# Mutating a nanobody against a bacterial DNA glycosylase

Target, a putative bacterial 3-methyladenine DNA glycosylase: MKKLASGFYNRADVVKIAKELIGKILVTQFGEGITSGRIVETEAYAGAIDRASHAFNNRRTNRTEVMYKPGGVAYVYLIYGIHQLFNVVTNIKDVPHAILIRALDPIYGINTMLERTGKHRADYTLTKGPGNVSKALGITTSHTGVDLLGDEIYIAEDDFAVAKKDIIATPRIGVDYAGEDAKLPYRFILKDNPYVSGKKTQNTPKA

Starting nanobody, numbered sequentially along its chain: QVQLVESGGGLVQPGRSLRLSCAASGYTVSDVTAAWYRQAPGKQRELVASITDDGITYYADSVKGRFTISRDNGKNTVYLQMNSLKPEDTAVYYCNVGFSPYWGQGTQVTVSS

Predicted structure:
């Protein structure tokens, strides 16, 4: 298993990076031990030009400042008062692109994930959906700014191959406020994986 | 250094066609997402069409069925074929390659009788 280097994150095309993250492994190593899962669902947020992005129109606040860092850092935000959503910052300094990790297929540390989520038994809900991803892997808003080249939170690759035909591009979930940009096919899923979130209609390619 | 040169705009009557071109340097257009945006006076820049490195296309509802984004990798050029033009399509058209923060001068399209 090989940790992704800074050159993976420091690229301009956030859509390409979000597709390439499908099949990579998200790893956390905290006091409770190692947890990891294969990334099966991502969403790209194209910064200042994207009405769905927190940084739309270069909105730069204390909350979004982390998005303007050089790529390879975590951005974690709270939604609905309870869910913490893990994002990967990409591109060069001052270009606020980010990728939301929406689902994992668990690989290691399932007992720790069950403990963190309060679940008694593993099922497909364990790491299905971006709130569950963070909860299962122990990621919180306190990890905003953490270097993904470090050892606490990182993304790695192995010999698992993902064919381009097995990655489905669909509209992002929960961004209706973005108007026409809500229709952009910036959500990527691994075909037929049971951990992919969303409804069946949201996971089917449009004709 | 990334440079984008848009061309092919002009004044045309409703119902006619134009083909816009975007010559890019600093990117290989086959390796990145390419897009066309437009900006009408007093409005924000809006996405018109995009094509990913592996050919996934998107079109705004206002242009779907009338406009086609494409690229010629041999010429390192991105195109927008605009058919059945309407007065509402009047705008300056900009290309973007690889989500670059740099914008060219754009090319003016005016659809008027």
């Amino acid at each position: 298993m090989k940790k992704l280097a800074s050159g993976f994150y420091n690229r301009a095309d956030v859509v390409k990076i979000a597709k390439e993250l499908i099949g990579k492994i998200l790893v956390t190593q905290f006091g409770e031990g190692i947890t990891s899962g294969r990334i099966v669902e991502t969403e790209a947020y194209a910064g200042a030009i994207d009405r769905a992005s927190h940084a739309f129109n270069n909105r730069r606040t204390n909350r979004t400042e982390v998005m303007y860092k050089p790529g390879g850092v975590a951005y974690v935000y709270l939604i609905y008062g309870i869910h913490q959503l893990f994002n990967v910052v990409t591109n060069i300094k001052d270009v606020p692109h980010a990728i939301l990790i929406r689902a994992l297929d668990p690989i290691y540390g399932i007992n720790t994930m069950l403990e963190r989520t309060g679940k008694h038994r593993a099922d497909y809900t364990l790491t299905k959906g971006p709130g569950n991803v963070s909860k299962a892997l122990g990621i919180t808003t306190s990890h905003t700014g953490v270097d993904l080249l470090g050892d606490e939170i990182y993304i790695a690759e192995d010999d698992f191959a993902v064919a381009k035909k097995d990655i489905i591009a669909t509209p992002r979930i929960g961004v209706d406020y973005a108007g026409e940009d809500a229709k952009l096919p910036y959500r990527f899923i691994l075909k037929d994986n049971p951990y992919v979130s969303g409804k069946k209609t949201q996971n089917t390619p449009k004709a | 250094q990334v440079q984008l040169v848009e061309s092919g705009g002009g004044l045309v009557q409703p119902g006619r066609s134009l083909r816009l071109s975007c010559a890019a340097s600093g990117y290989t257009v086959s390796d990145v997402t390419a897009a066309w945006y437009r900006q009408a006076p007093g409005k924000q820049r809006e996405l018109v069409a995009s094509i990913t490195d592996d050919g996934i296309t998107y079109y705004a509802d206002s242009v779907k069925g009338r406009f086609t984004i494409s690229r010629d990798n041999g010429k390192n050029t991105v195109y927008l074929q605009m058919n059945s033009l309407k007065p509402e399509d009047t705008a300056v058209y900009y290309c973007n390659v690889g989500f670059s923060p740099y914008w060219g001068q754009g090319t003016q399209v005016t659809v008027s009788s």

Every structure and change in binding described here comes from computation rather than measurement.

## Mutant 1: Y58T

Under Y58T, predicted affinity for the target goes down. In CDR2 of the binder, Y58 lies against target K183, L184 and P185. Threonine is probably too small to cover this patch, although the mutant yields no reliable pose to inspect. The starting design remains the parent sequence, the best so far and the basis for the next mutant.

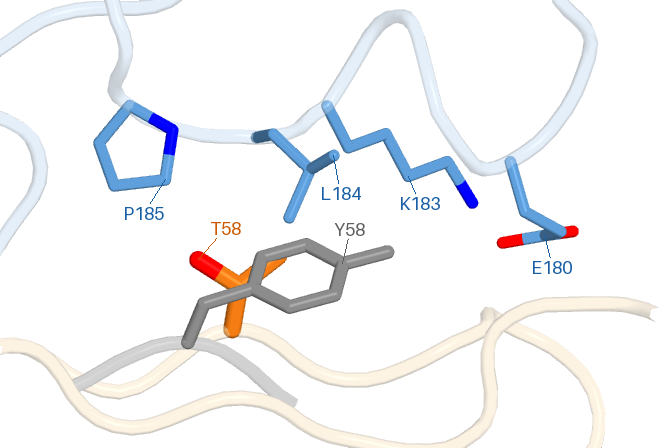
Y58T beside target K183, L184 and P185, with the old side chain gray, the new one orange and target residues blue. Throughout, dashed lines are the polar contacts of just the one model drawn; a bond that most other predictions lack is treated as absent in the text.

## Mutant 2: D54E

If you make D54E in this binder, predicted binding drops sharply. D54, in CDR2, forms a salt bridge with target K19. Glutamate keeps the charge and adds one methylene, so charge alone seems insufficient here. With no dependable model of the complex, the cause stays unclear, and D54 is retained.

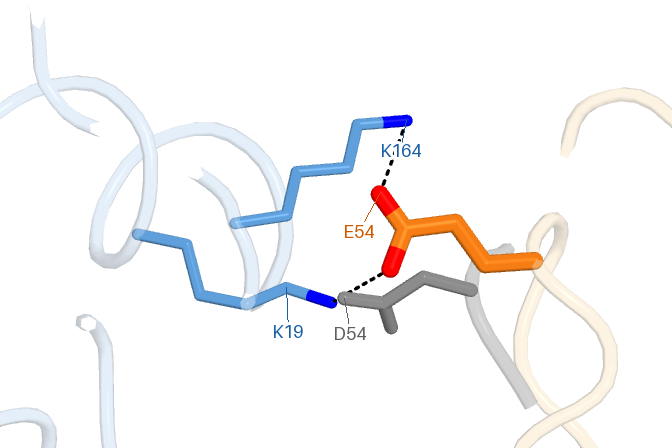
D54E near target K19 and K164.

## Mutant 3: V32I, D53T, Y58G, F99M

Swapped into the parent sequence, V32I, D53T, Y58G and F99M severely impair predicted binding. The binder's V32 only grazes target D13, but D53 pairs with target K16 and K19, Y58 covers the patch around target L184, and F99 in CDR3 nestles among target residues including V15, A46, I49 and Y186. No credible pose emerges, and the loss cannot be assigned to one mutation. All four are discarded.

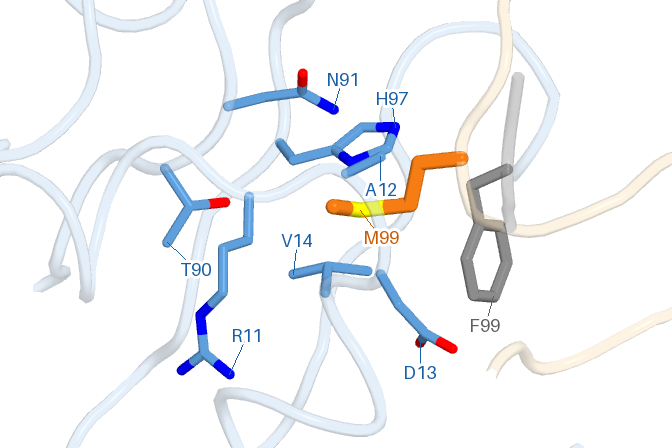
F99M laid onto the parent's pose, near target D13, V14 and H97.

## Mutant 4: T52D

The predicted annotation for T52D is affinity-enhancing. In CDR2, threonine merely brushes target V15 and K19, whereas aspartate forms a salt bridge with K19. The binder's D54 also gains a bridge to target K164, while D53 loses its bridge to target K16. Another carboxylate plausibly suits this lysine-rich surface, and T52D enters the parent sequence.

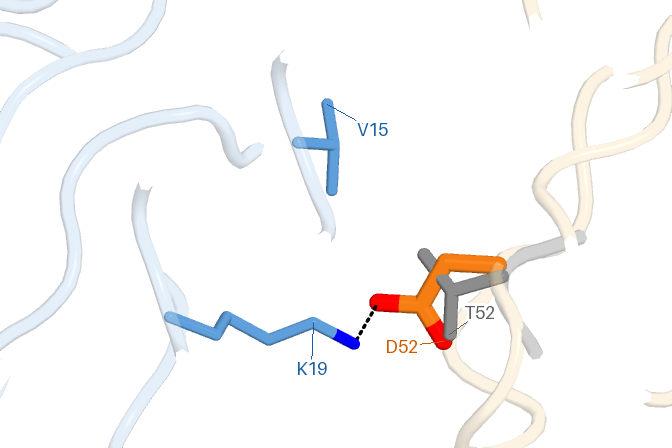
T52D beside target V15 and K19.

## Mutant 5: D31R, D52S, D54A, F99V

Modeling suggests that, with D31R, D52S, D54A and F99V, the binder loses much of its affinity. In the parent, D31 makes a backbone hydrogen bond with target K16, and D52 and D54 pair with target lysines. Removing three acids and adding arginine probably disfavors this basic surface, while valine offers less hydrophobic bulk than F99. No reliable pose is found, and the parent stands.

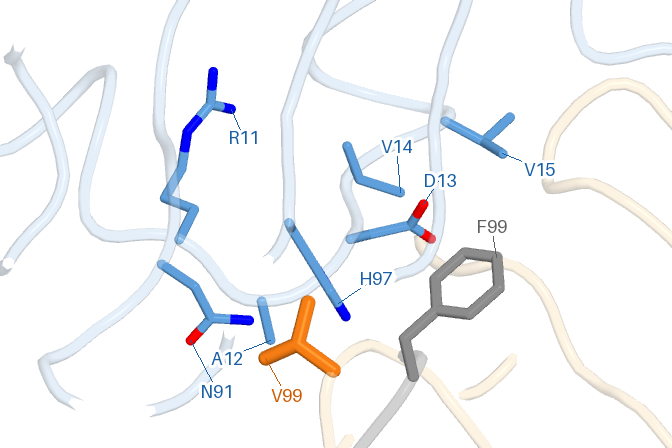
F99V superimposed on the parent's pose, near target V14, V15 and H97.

## Mutant 6: Y58G

For Y58G, the predicted binding outlook is negative. Without the ring, close contact with target K183, L184 and P185 dwindles to a light touch on P185. The binder's R45 gains a backbone hydrogen bond with target R51, and its A60 meets target E180, but these apparently fail to compensate. Y58 stays.

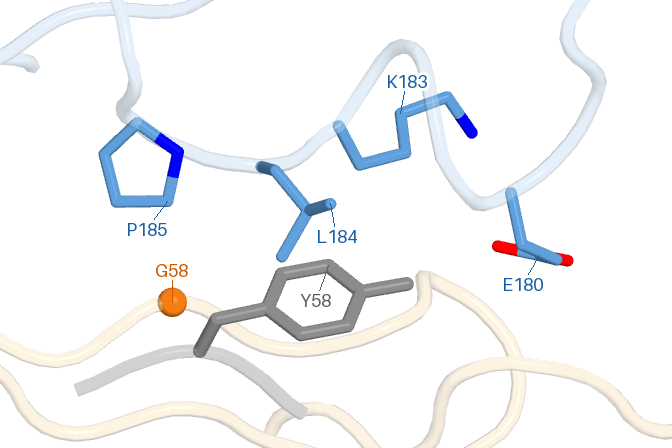
Y58G near target E180, K183, L184 and P185.

## Mutant 7: P101N

Under P101N, predicted affinity holds roughly steady. This CDR3 proline has no persistent target contact, and asparagine only skims target V95. Neither appears to contribute much in this setting, so the parent keeps proline.

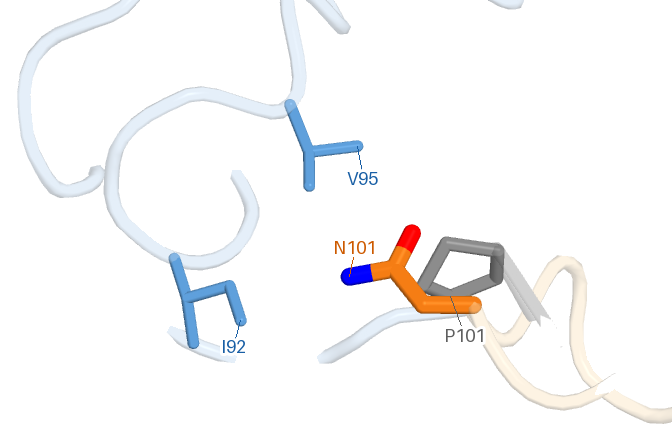
P101N near target I92 and V95.

## Mutant 8: D31E

If you make D31E, predicted binding stays about where it is. Both CDR1 residues make a backbone hydrogen bond with target K16, an interaction that should depend little on side-chain length. The binder's I56 loses contact with target A169 at no evident cost. The mutation is not adopted.

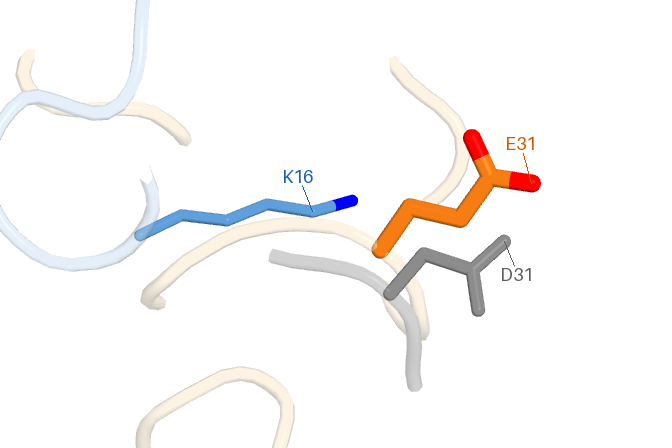
D31E beside target K16.

## Mutant 9: G98S

Introduced into the parent sequence, G98S greatly boosts predicted binding. The CDR3 glycine makes scant contact with target A12 and D13. Serine fits against both and hydrogen-bonds to D13, while neighboring F99 loses its contact with that residue. A small hydroxyl-bearing side chain seems well matched to the target's carboxylate, and S98 is carried forward.

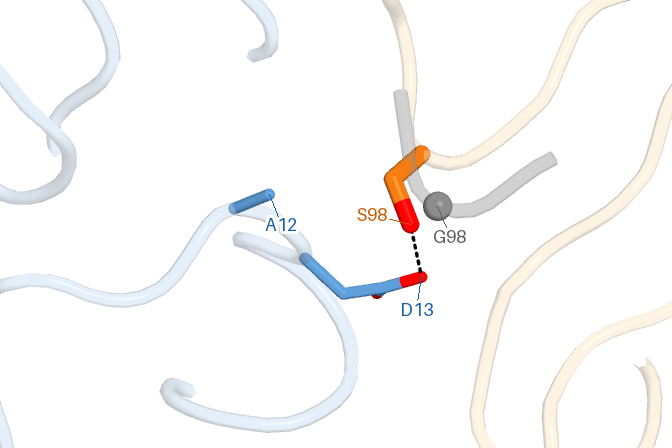
G98S beside target A12 and D13.

## Mutant 10: D53F, I56T, S98G, S100I

Together, D53F, I56T, S98G and S100I are predicted to be strongly affinity-reducing. F53 rests against target K16 and K19 but cannot form a salt bridge, and G98 forfeits the hydrogen bond to target D13. Binder positions 56 and 100 remain marginal contacts. Elsewhere, Y58 slips off target K183 and L184, and the binder's E46 replaces D61 near the like-charged target E180. Undoing G98S probably contributes to the loss, and the parent is unchanged.

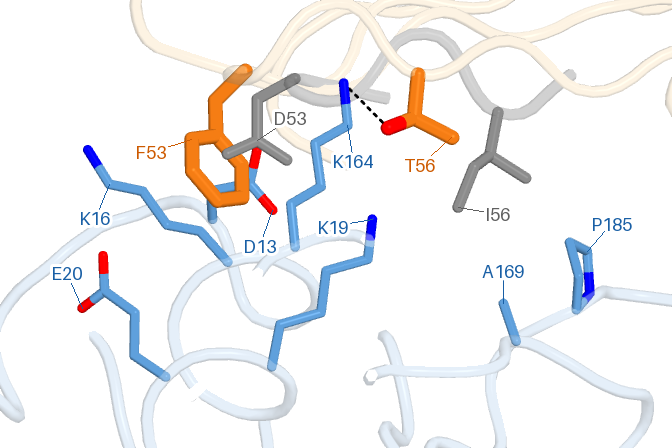
D53F and I56T near target K16, K19, K164 and A169.

## Mutant 11: T33S

Modeling indicates that T33S costs the binder affinity. Serine preserves this CDR1 position's backbone and side-chain hydrogen bonds with target D13, but the binder's S98 loses its own bond to D13. Threonine's methyl group may help organize this shared site. T33 is kept.

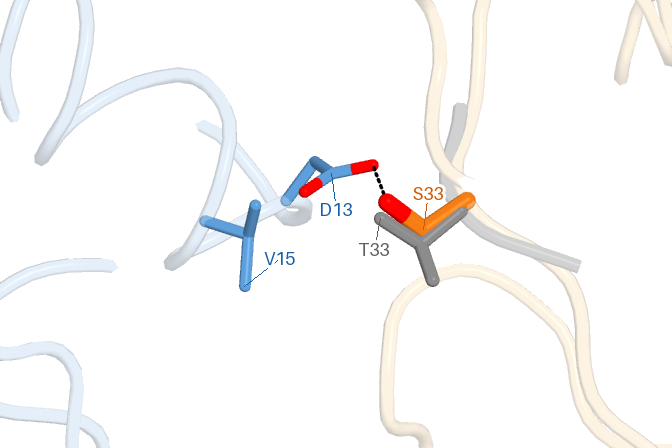
T33S beside target D13 and V15.

## Mutant 12: D52S, S98G, F99L, P101N

With D52S, S98G, F99L and P101N, the computed binding outlook is strongly negative. L99 retains contact with target V15, A46 and I49 and adds a backbone hydrogen bond with target H97, while N101 reaches target A48 and I49. However, the binder loses the bonds from position 52 to target K19, from 54 to K164 and from 98 to D13. Reversing two earlier gains is a likely explanation, and the mutant is set aside.

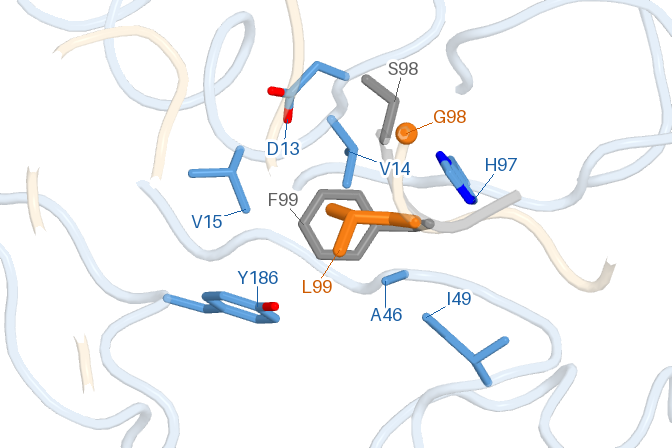
F99L and S98G near target D13, V15, A46, I49 and H97.

## Mutant 13: D53S

Under D53S, predicted affinity is essentially unchanged. Serine gives up the salt bridge with target K19 and only lightly meets target K16. The binder's D52 and D54 also pair with K19, which may make a third acid redundant. The parent retains D53.

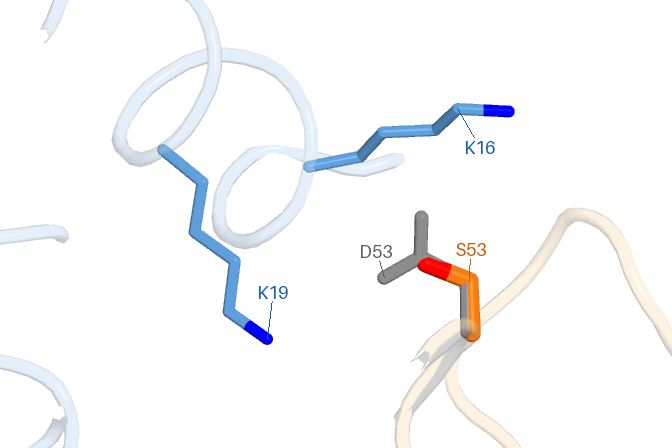
D53S beside target K16 and K19.

## Mutant 14: Y58K

If you make Y58K, predicted binding falls steeply. Lysine still lies along target K183 and P185 but loses L184. It also brings a positive charge near K183, which may explain why it fares worse than threonine or glycine. Tyrosine remains.

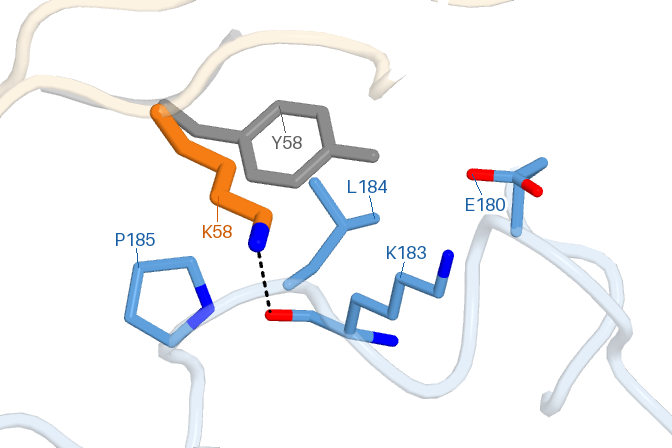
Y58K near target E180, K183, L184 and P185.

## Mutant 15: Y58G, F99L, S100A, P101N

Placed in the parent sequence, Y58G, F99L, S100A and P101N improve predicted binding. As in mutant 12, L99 contacts target V15, A46 and I49 and makes a backbone hydrogen bond with H97, while N101 meets target A48 and I49. G58 and A100 make only faint contacts, and S98 loses its bond to target D13. Elsewhere, the binder's R45 makes a backbone hydrogen bond with target R51, L47 meets target E180, and I56 meets target P185.

On its own, Y58G lowers predicted affinity and P101N is neutral, so the gain may reflect a collective adjustment of the interface. All four mutations enter the parent sequence.

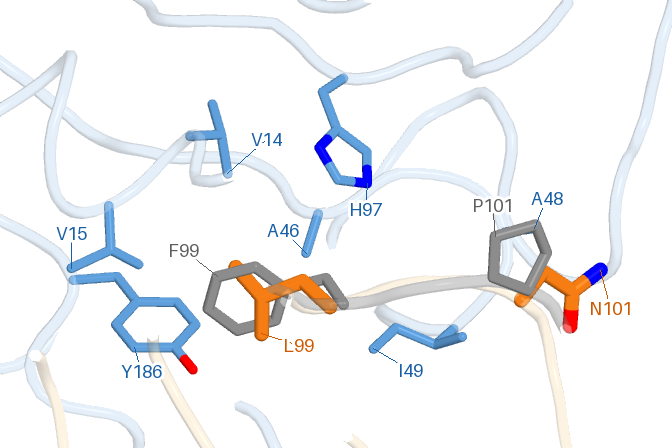
F99L and P101N near target V15, A46, A48, I49 and H97.

## Mutant 16: S50G, Y59P, N96Y, S98V

The combination S50G, Y59P, N96Y and S98V is predicted to be strongly affinity-reducing. All four original residues touch the target lightly: S50 near L184, Y59 near K183, N96 near I49 and S98 near D13. Glycine and proline could disturb the binder's backbone, while tyrosine and valine could crowd the interface. Without a trustworthy pose these remain guesses, and none of the mutations is kept.

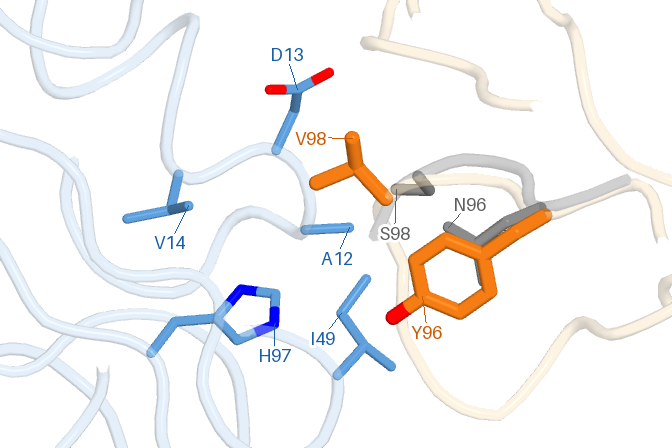
S98V and N96Y laid onto the parent's pose, near target D13, I49 and H97.

## Mutant 17: Y59A

Modeling suggests that the binder roughly retains its affinity with Y59A. Tyrosine and alanine both just graze target K183, so this CDR2 ring appears dispensable, even though the binder's I56 loses contact with target P185. The parent keeps Y59.

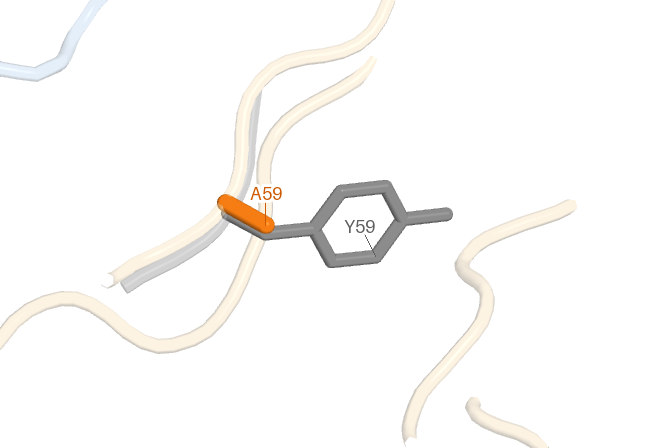
Y59A, with no target residue close enough to be drawn.

## Mutant 18: D54W, L99G, A100L, N101P

For D54W, L99G, A100L and N101P, the predicted binding outlook is positive. W54 trades salt bridges for packing against target K19, K164 and I167, plausibly using the lysines' nonpolar stems. G99 sheds leucine's hydrophobic contacts but keeps the backbone bond with target H97. L100 brushes several target residues, including I49 and V95, and P101 only skims I49.

Elsewhere, the binder's T33 meets target V15, Y37 meets target I49, and S98 regains its bond to target D13, while D53 loses contact with target K16. No mutation can be credited alone, and all four are adopted.

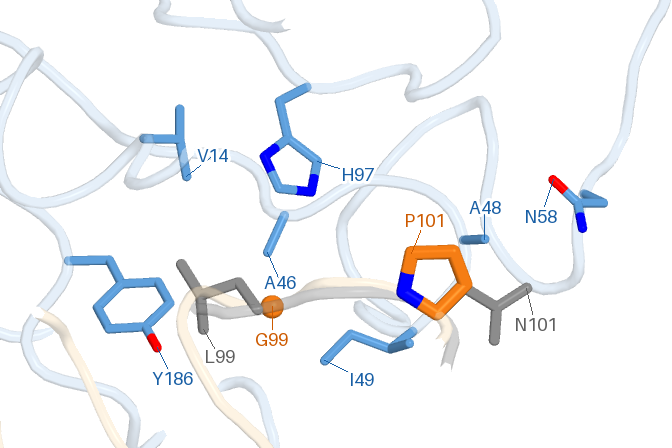
L99G and N101P near target A46, A48, I49 and H97.

## The final design

Mutant 18 is the best design overall, with a confidently modeled interface and far stronger predicted binding than the start. It carries T52D, D54W, Y58G, G98S, F99G and S100L.

Final nanobody: QVQLVESGGGLVQPGRSLRLSCAASGYTVSDVTAAWYRQAPGKQRELVASIDDWGITGYADSVKGRFTISRDNGKNTVYLQMNSLKPEDTAVYYCNVSGLPYWGQGTQVTVSS

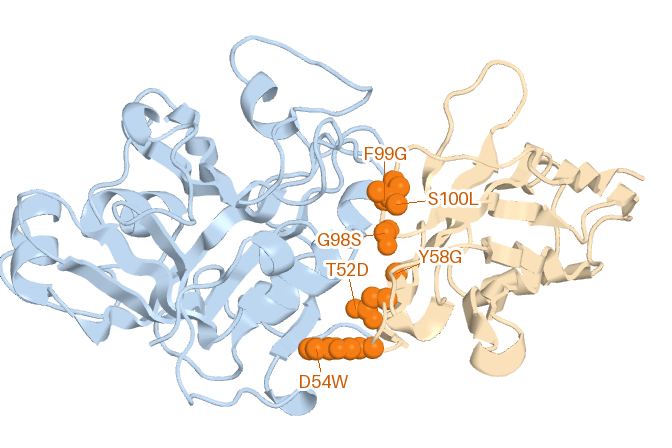
The final complex, with the target pale blue, the binder pale orange and side chains that differ from the start as orange spheres.

## What this target wants from a binder

The predictions favor hydroxyl groups around target D13, supplied by threonine at binder position 33 and serine at 98. Facing target K19, they favor aspartate at 52, while the acid at 53 is replaceable. Position 54 accepts aspartate or, alongside other mutations, tryptophan.

The binder's framework also carries the modeled interface. Q44 and R45 hydrogen-bond with target R51, Y37 and W103 cover target I49, L47 meets target L184, and D61 pairs with target K183.

Two positions depend on context. Tyrosine at binder position 58 beats every single replacement tried, yet glycine serves when CDR3 changes with it. Position 99 can offer hydrophobic bulk or, in the final combination, just a backbone hydrogen bond with target H97.

The predictions disfavor lysine or threonine at binder position 58, glutamate at 54, serine at 33, a return to glycine at 98, and combinations that strip several acids from the surface facing the target's lysines.